# Editing a minibinder against glutaredoxin

The target was glutaredoxin from Gammaproteobacteria.

Target sequence: MKKVTIYSTRICPYCVRAKNFFDKKEIPYEDIMVDQDPEQLQTMMEKSQRQSVPQIFIGDYHVGGFDDLIEHDMDGKLEDLLKD

Starting minibinder: SRFIRELKEAIRYVIKNIEKLSEEEIEKILKKLMETANEEEKDMAERVLEALLFMKKHLKQFGPFLTREFEIFLKKLEKLQ

Computed backbone of the complex, before any changes:
């Protein structure tokens, strides 16, 4: 199963929702808090071309933020993205 | 609630004055709220304090980003009133 990465901050409500989504599906994820590490904010911006949290990746694939995560799930795309 | 109102006012005040406020002054503002806070409110104020101090320390790099994140947070707090 591909690695899930969530870029987040301490105060981000939508980040909590994204983490709860993966917790309910029992999908492990790495939580990278960009307001603890300036280099990780830069990495998030470079990889996502976005300046907001959350930013969610499955392997190298950029899912987007919380709304994008839900859209991918509704479209039935997440299971294929998670496959090795 | 009174805590939510005071927290919103504190966030707005600190962000508006972030360049001239010292870290110690920011700490005092948020810690005053914690003195009368329950456990959930204290946890929220602590997370806000840590984010504001990080913003102060890295203002040029993180100022615009954290200002936007705080605006989203403030909107959520208004729904809790």
């Amino acid at each position: 199963m591909k690695k899930v990465t969530i870029y987040s901050t301490r105060i981000c409500p939508y980040c909590v929702r994204a983490k709860n989504f993966f917790d309910k599906k029992e999908i492990p994820y790495e939580d990278i808090m960009v307001d603890q590490d300036p280099e990780q904010l830069q990495t998030m911006m470079e990889k996502s071309q976005r300046q907001s949290v959350p930013q969610i990746f499955i392997g190298d694939y950029h899912v987007g933020g919380f709304d994008d995560l839900i859209e991918h799930d509704m479209d039935g795309k997440l299971e294929d993205l998670l496959k090795d | 609630s009174r805590f939510i109102r005071e927290l919103k006012e504190a966030i707005r005040y600190v962000i508006k004055n972030i360049e001239k406020l010292s870290e110690e002054e920011i700490e005092k503002i948020l810690k005053k709220l914690m003195e009368t806070a329950n456990e959930e409110e204290k946890d929220m104020a602590e997370r806000v304090l840590e984010a504001l101090l990080f913003m102060k320390k890295h203002l040029k790099q993180f100022g615009p980003f954290l200002t936007r994140e705080f605006e989203i947070f403030l909107k959520k707090l208004e729904k809790l009133q």

Every structure and effect described here was computed, not measured.

## Candidate 1: K76E

Lys76, on the binder's third helix, rested against the target's Pro13. With glutamate in its place, the target was predicted to be held more tightly. Glu76 kept that contact and formed a salt bridge with the target's Arg17, so the charge reversal probably suited this positive neighbor. The binder's His58 also met the target's Pro38. This became the current lead.

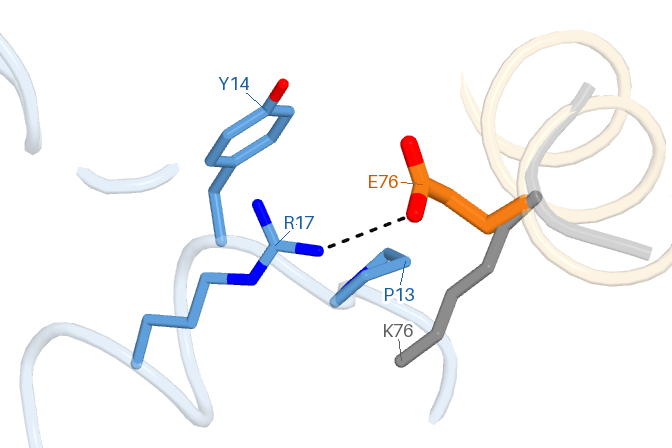
K76E, with the old side chain gray, the new one orange, and target residues Pro13, Tyr14 and Arg17 blue. The close-ups each come from a single predicted structure, whose polar contacts are dashed; a bond that most other predictions lack is treated as absent in the text.

## Candidate 2: A51T

Earlier in the same helix, Ala51 only grazed the target's loop residues Ile11 and Asp35. With threonine there, modelled binding came out far stronger. Thr51 packed against both and hydrogen-bonded to Asp35, its methyl and hydroxyl apparently suiting a half greasy, half polar site. The binder's Phe54 also gained contact with the target's Asp37 and Leu41. The edit joined the current lead.

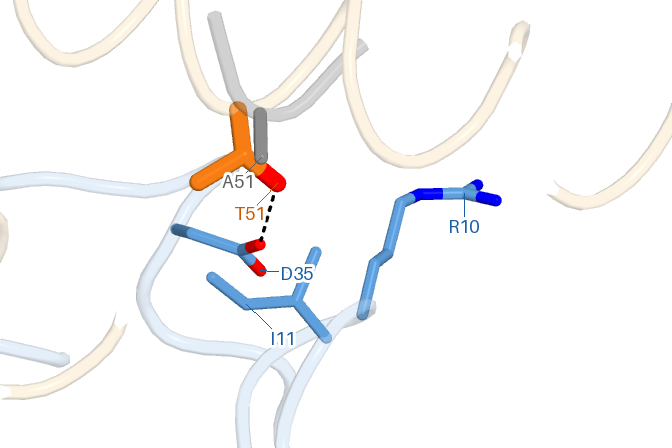
A51T beside the target's Arg10, Ile11 and Asp35.

## Candidate 3: F62L and K79R

The binder's Phe62 covered Pro38, Leu41 and Met45 on a target helix, while its Lys79 sat near the target's Arg17. Once they became leucine and arginine, binding was expected to decrease. Leu62 fell short of Met45, and Arg79 still faced a like charge. Thinner packing was a plausible cause, though neither edit was tested alone.

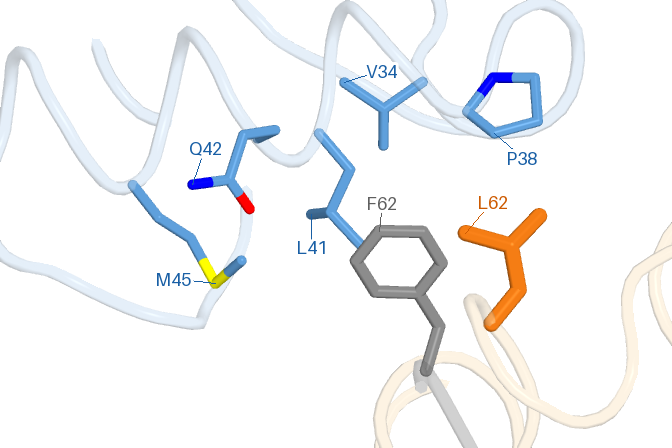
F62L with the target's Pro38, Leu41 and Met45.

## Candidate 4: F62R

Arginine next replaced the binder's Phe62 over that same hydrophobic patch. This variant was predicted to associate far less readily than the current lead. It could not be placed reliably on the target, perhaps because burying a charge there was too costly.

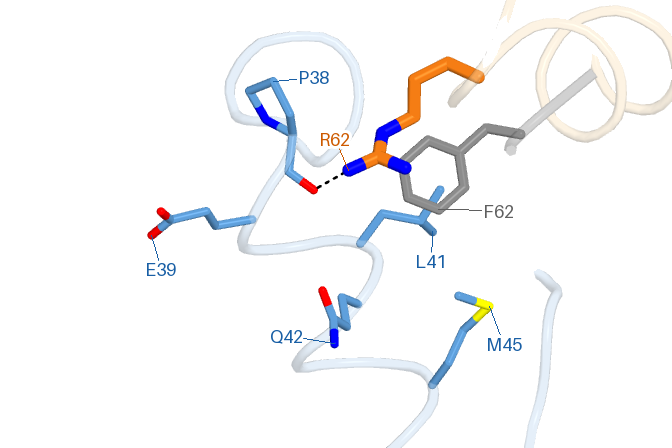
F62R near the target's Pro38, Glu39, Leu41 and Met45.

## Candidate 5: T51E and F70M

The binder's Thr51 and Phe70 both touched the target's Ile11, and Thr51 bonded to the target's Asp35. When glutamate and methionine were introduced, computed binding weakened sharply. Glu51 gained a salt bridge to the target's Arg10 but brought negative charge beside Asp35. Met70 still met Ile11, while the binder's Phe54 lost part of its footing. Repulsion, the missing ring or both could have been responsible.

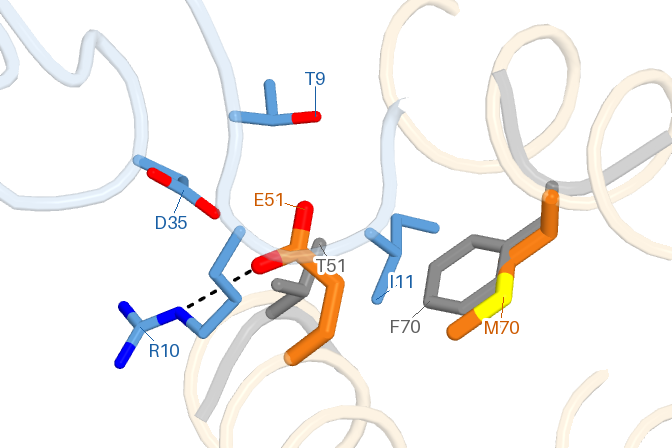
T51E and F70M with the target's Arg10, Ile11 and Asp35.

## Candidate 6: H58N

The binder's His58 leaned on the target's Pro38. Introducing asparagine was a roughly neutral change for predicted binding, and the current lead kept histidine. Asn58 hardly reached Pro38, suggesting that this contact contributed little.

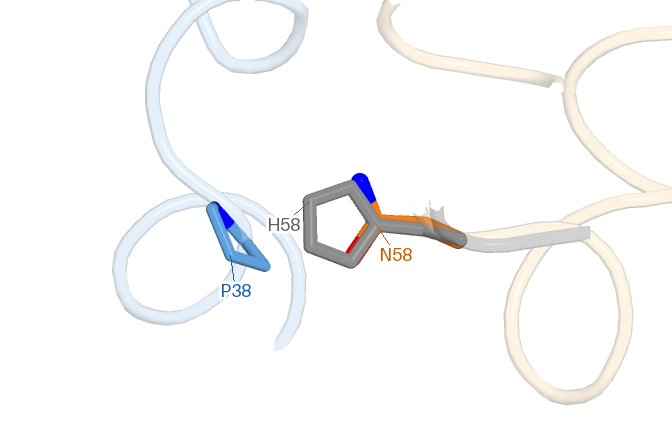
H58N next to the target's Pro38.

## Candidate 7: F54Y

The binder's Phe54 lay across the target's Asp35, Gln36, Asp37, Pro38 and Leu41. With tyrosine, the predicted hold on the target was far weaker. The ring kept only Asp35 and Gln36, and the binder's Thr51, His58 and Phe65 also lost contacts. The added hydroxyl probably did not fit where the ring had been seated.

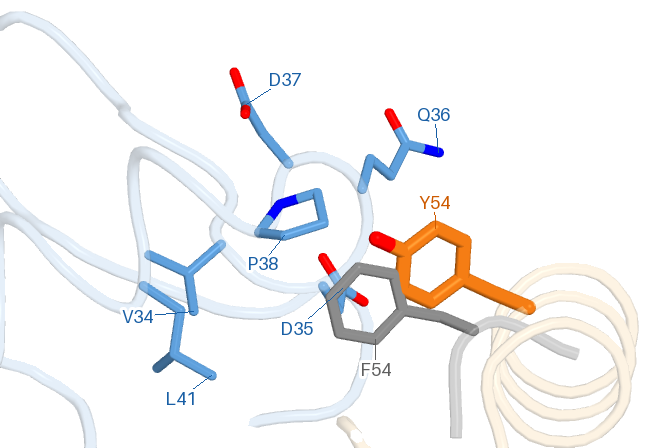
F54Y along the target's Val34 to Pro38 and Leu41.

## Candidate 8: R47G and E69K

The binder's Arg47 lay against the target's Arg10 and hydrogen-bonded to its backbone, while the binder's Glu69 touched the target's Val53. With glycine and lysine respectively, modelled binding came out far weaker. No trustworthy bound arrangement emerged, so contacts could not reveal which edit mattered.

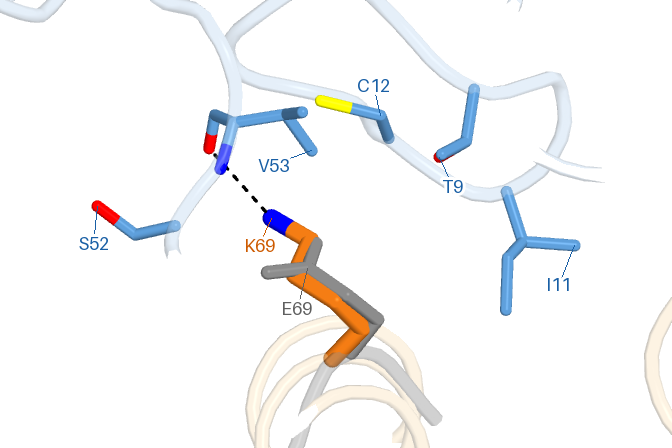
E69K near the target's Ile11, Ser52 and Val53.

## Candidate 9: F73Y

The binder's Phe73 sat on the target's Ile11. Once it became tyrosine, binding was expected to stay about level, and the edit was not kept. Tyr73 retained Ile11 and reached the target's Pro13, which the binder's Ile72 released, possibly an even trade.

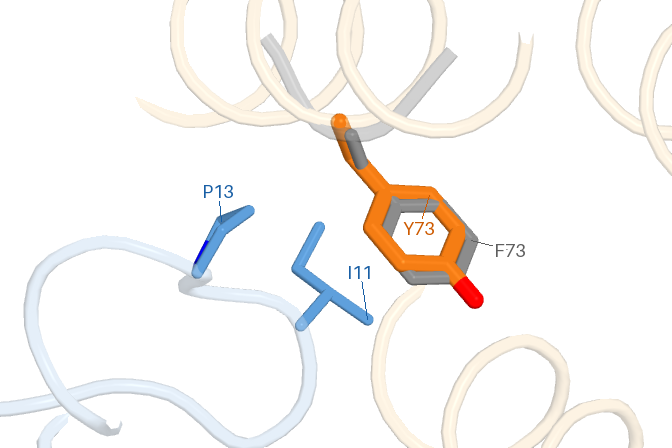
F73Y with the target's Ile11 and Pro13.

## Candidate 10: E69Q

Glutamine replaced the binder's Glu69, which touched the target's loop residue Val53. The variant was predicted to associate about as readily as the current lead, which stayed in place. Gln69 only brushed the target, and the binder's Arg68 lost its hydrogen bond to the target's Gln51 backbone. Neither that bond nor the negative charge seemed essential.

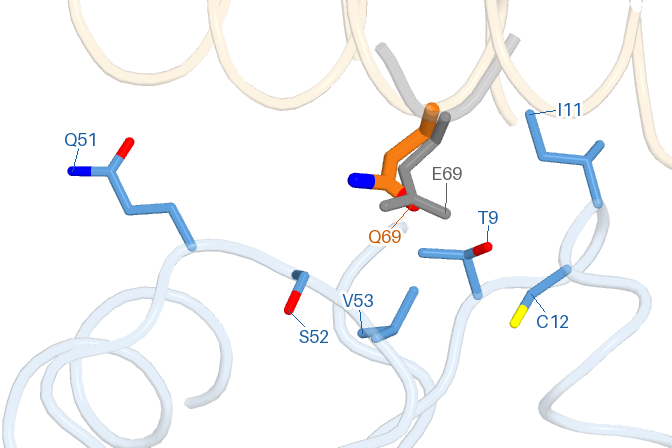
E69Q near the target's Ile11, Gln51, Ser52 and Val53.

## Candidate 11: F54A

Alanine removed the binder's Phe54 ring from the target's surface around Asp35 and Pro38. This was a setback for predicted binding. Ala54 scarcely reached Asp35, and although the binder's Gln61 and Phe62 found new contacts, its Phe65 lost others. That partial resettling might explain why a gap cost less than tyrosine had.

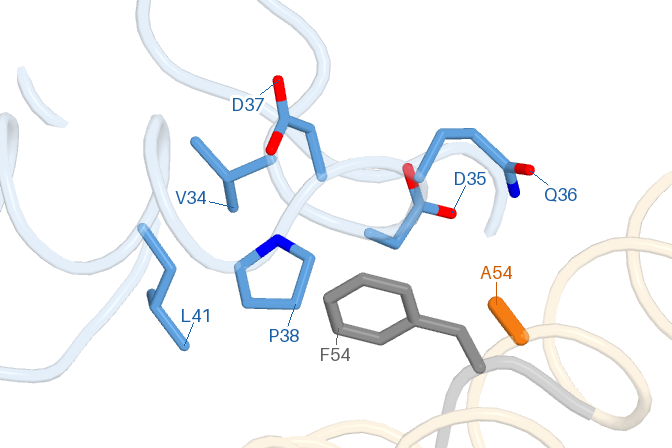
F54A facing the target's Val34 to Pro38 and Leu41.

## Candidate 12: F62K

Lysine took the place of the binder's Phe62 against the target's Pro38, Leu41 and Met45. Computed binding weakened greatly. Lys62 hydrogen-bonded to the Pro38 backbone but lost Met45, and neighboring binder rings shed contacts too. As with arginine, a charged side chain seemed a poor match for this greasy patch.

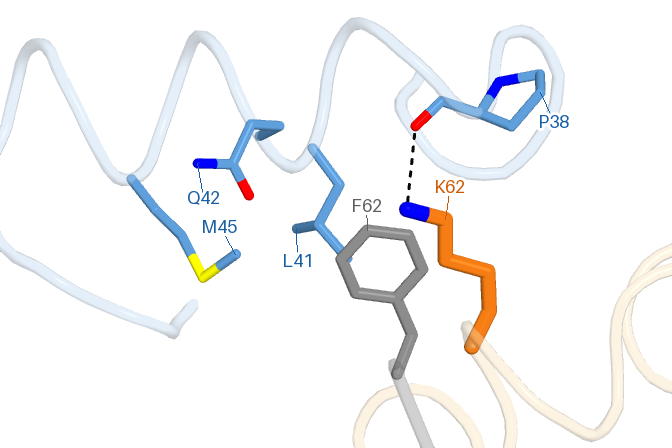
F62K with the target's Pro38, Leu41, Gln42 and Met45.

## Candidate 13: E69L

The binder's Glu69, beside the target's Val53, became leucine. The edit was a large setback for predicted binding. The binder adopted a different pose, with Leu69 against the target's Val34, Asp35 and Leu41. Since glutamine had been tolerated, polarity here may have helped maintain the original alignment.

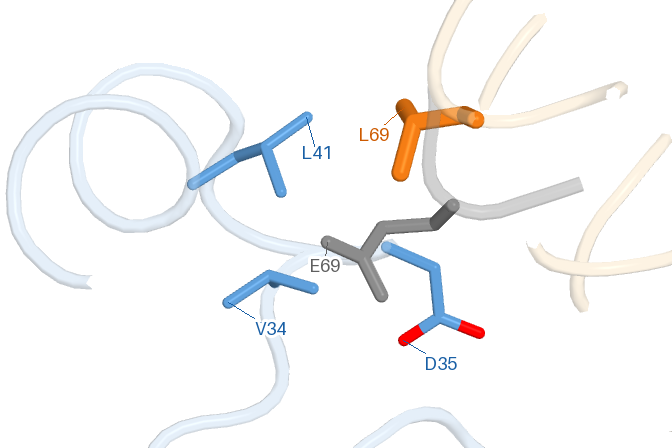
E69L with the target's Val34, Asp35 and Leu41, the old binder overlaid on the new pose.

## Candidate 14: F70L

The binder's Phe70 pressed against the target's Ile11. With leucine, the target was predicted to be held far more weakly. Leu70 still touched Ile11, but the binder's Thr51 and Phe54 lost packing around the target's Asp35, Asp37 and Leu41. The ring may have braced the helix for those other contacts.

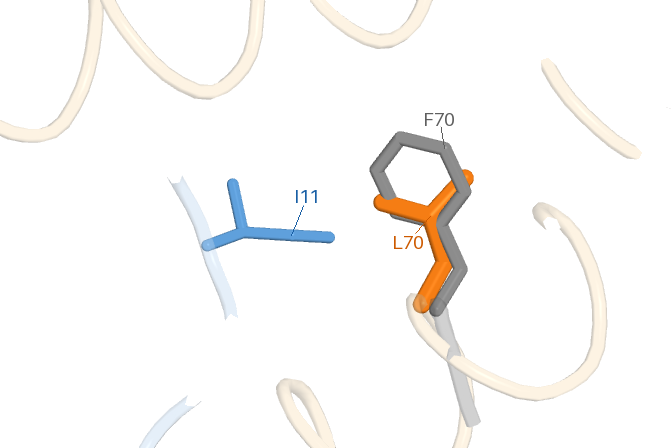
F70L beside the target's Ile11.

## Candidate 15: E50G and Q61K

The binder's Glu50 formed a salt bridge with the target's Arg10, and the binder's Gln61 hydrogen-bonded to the target's Gln42. With glycine and lysine respectively, modelled binding came out stronger. Gly50 bonded to Arg10 through its backbone, while Lys61 kept the Gln42 bond. Glycine may have made room for Arg10, or lysine may have suited nearby acidic target residues, but their effects were not separated. Both entered the current lead.

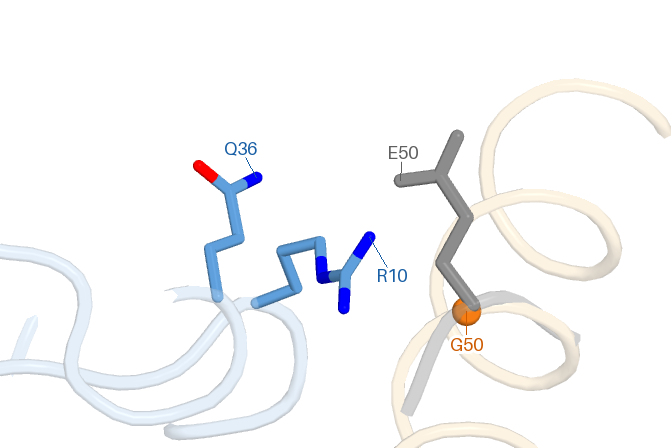
E50G with the target's Arg10 and Gln36.

## Candidate 16: R47L and G50E

The binder's Arg47 and Gly50 both contacted the target's Arg10. Once they became leucine and glutamate, binding was expected to fall steeply. Leu47 still touched Arg10 and the Glu50 salt bridge returned, yet the binder's Thr51 and Phe54 lost packing. Together the edits may have unseated this stretch of helix.

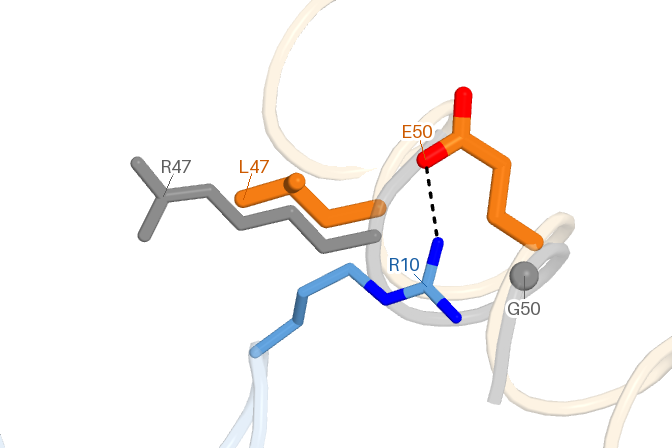
R47L and G50E around the target's Arg10.

## Candidate 17: H58W and F73Q

Tryptophan replaced the binder's His58 and glutamine its Phe73, which had touched the target's Pro38 and Ile11 respectively. The variant was predicted to associate less readily than the current lead. Both contacts survived, but the binder's Lys61 lost its bond to the target's Gln42. Extra bulk at 58 or polarity against Ile11 could have been the cause.

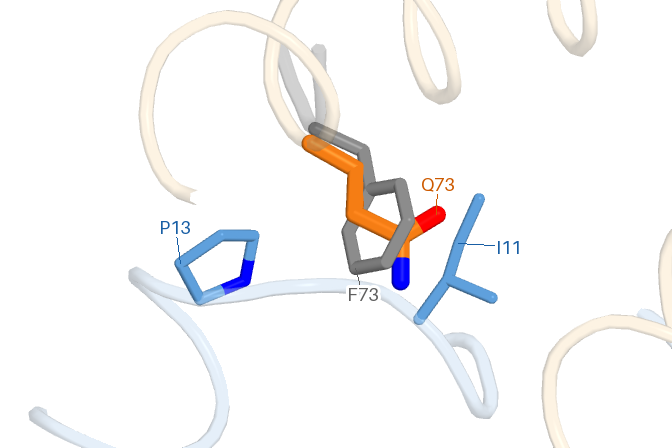
F73Q with the target's Ile11 and Pro13.

## Candidate 18: R47W

The binder's Arg47 lay along the target's Arg10. When tryptophan was introduced, computed binding weakened sharply. Trp47 still packed against Arg10, so the contacts did not explain the drop.

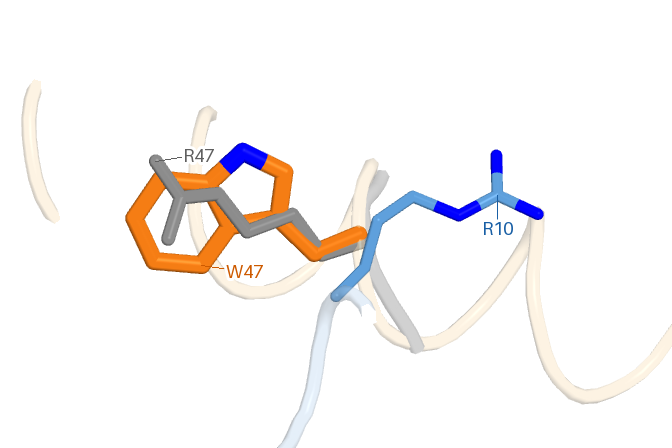
R47W next to the target's Arg10.

## Candidate 19: F54L and F65Y

The binder's Phe54 covered the target's Asp35 to Pro38 and Leu41, while the binder's Phe65 nestled among the target's Thr9, Val34, Leu41, Met45 and Gln51 to Val53. Introducing leucine and tyrosine was a large setback for predicted binding. No dependable pose was found. A lost ring, a buried hydroxyl or both might have disrupted the center of the interface.

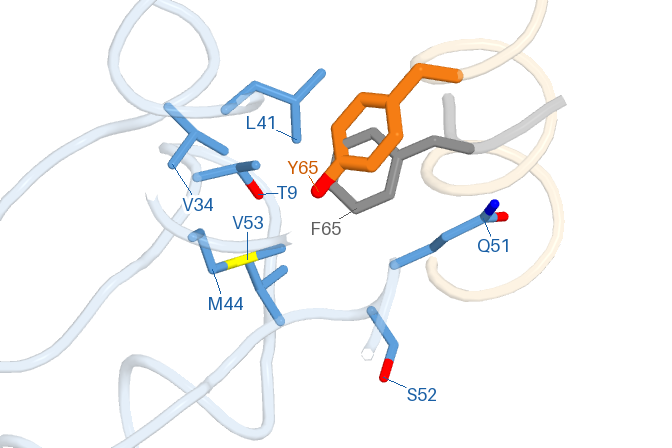
F65Y amid the target's Thr9, Val34, Leu41, Met44 and Val53.

## The final design

The best design overall was candidate 15, carrying E50G, A51T, Q61K and K76E. Its predicted binding was far stronger than that of the start, and its interface was modelled with confidence.

Final sequence: SRFIRELKEAIRYVIKNIEKLSEEEIEKILKKLMETANEEEKDMAERVLGTLLFMKKHLKKFGPFLTREFEIFLKELEKLQ

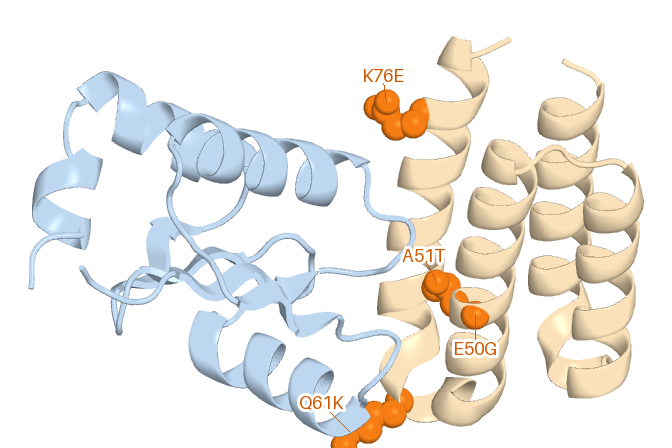
The final complex, with the target pale blue, the binder pale orange and side chains that differ from the start as orange spheres.

## What this target wants from a binder

The predictions favored a helix presenting phenylalanines at binder positions 54, 62, 65 and 70 to the target's surface around Ile11, Pro38, Leu41 and Met45. Single edits supported Phe54, Phe62 and Phe70, whereas the case for Phe65 rested on its broad contacts and a paired edit.

Around that core, they favored a small hydrogen-bonding threonine at binder position 51 facing the target's Asp35, an acid at 76 facing the target's Arg17, and arginine at 47. The binder's Gly50 and Lys61 helped as a pair. There was leeway for asparagine at 58, glutamine at 69 and tyrosine at 73.

The binder changes to avoid were positive charge at 62, tyrosine or alanine at 54, leucine at 69 or 70, and tryptophan at 47. In these predictions, a new salt bridge or hydrogen bond did not rescue candidates that also lost central packing.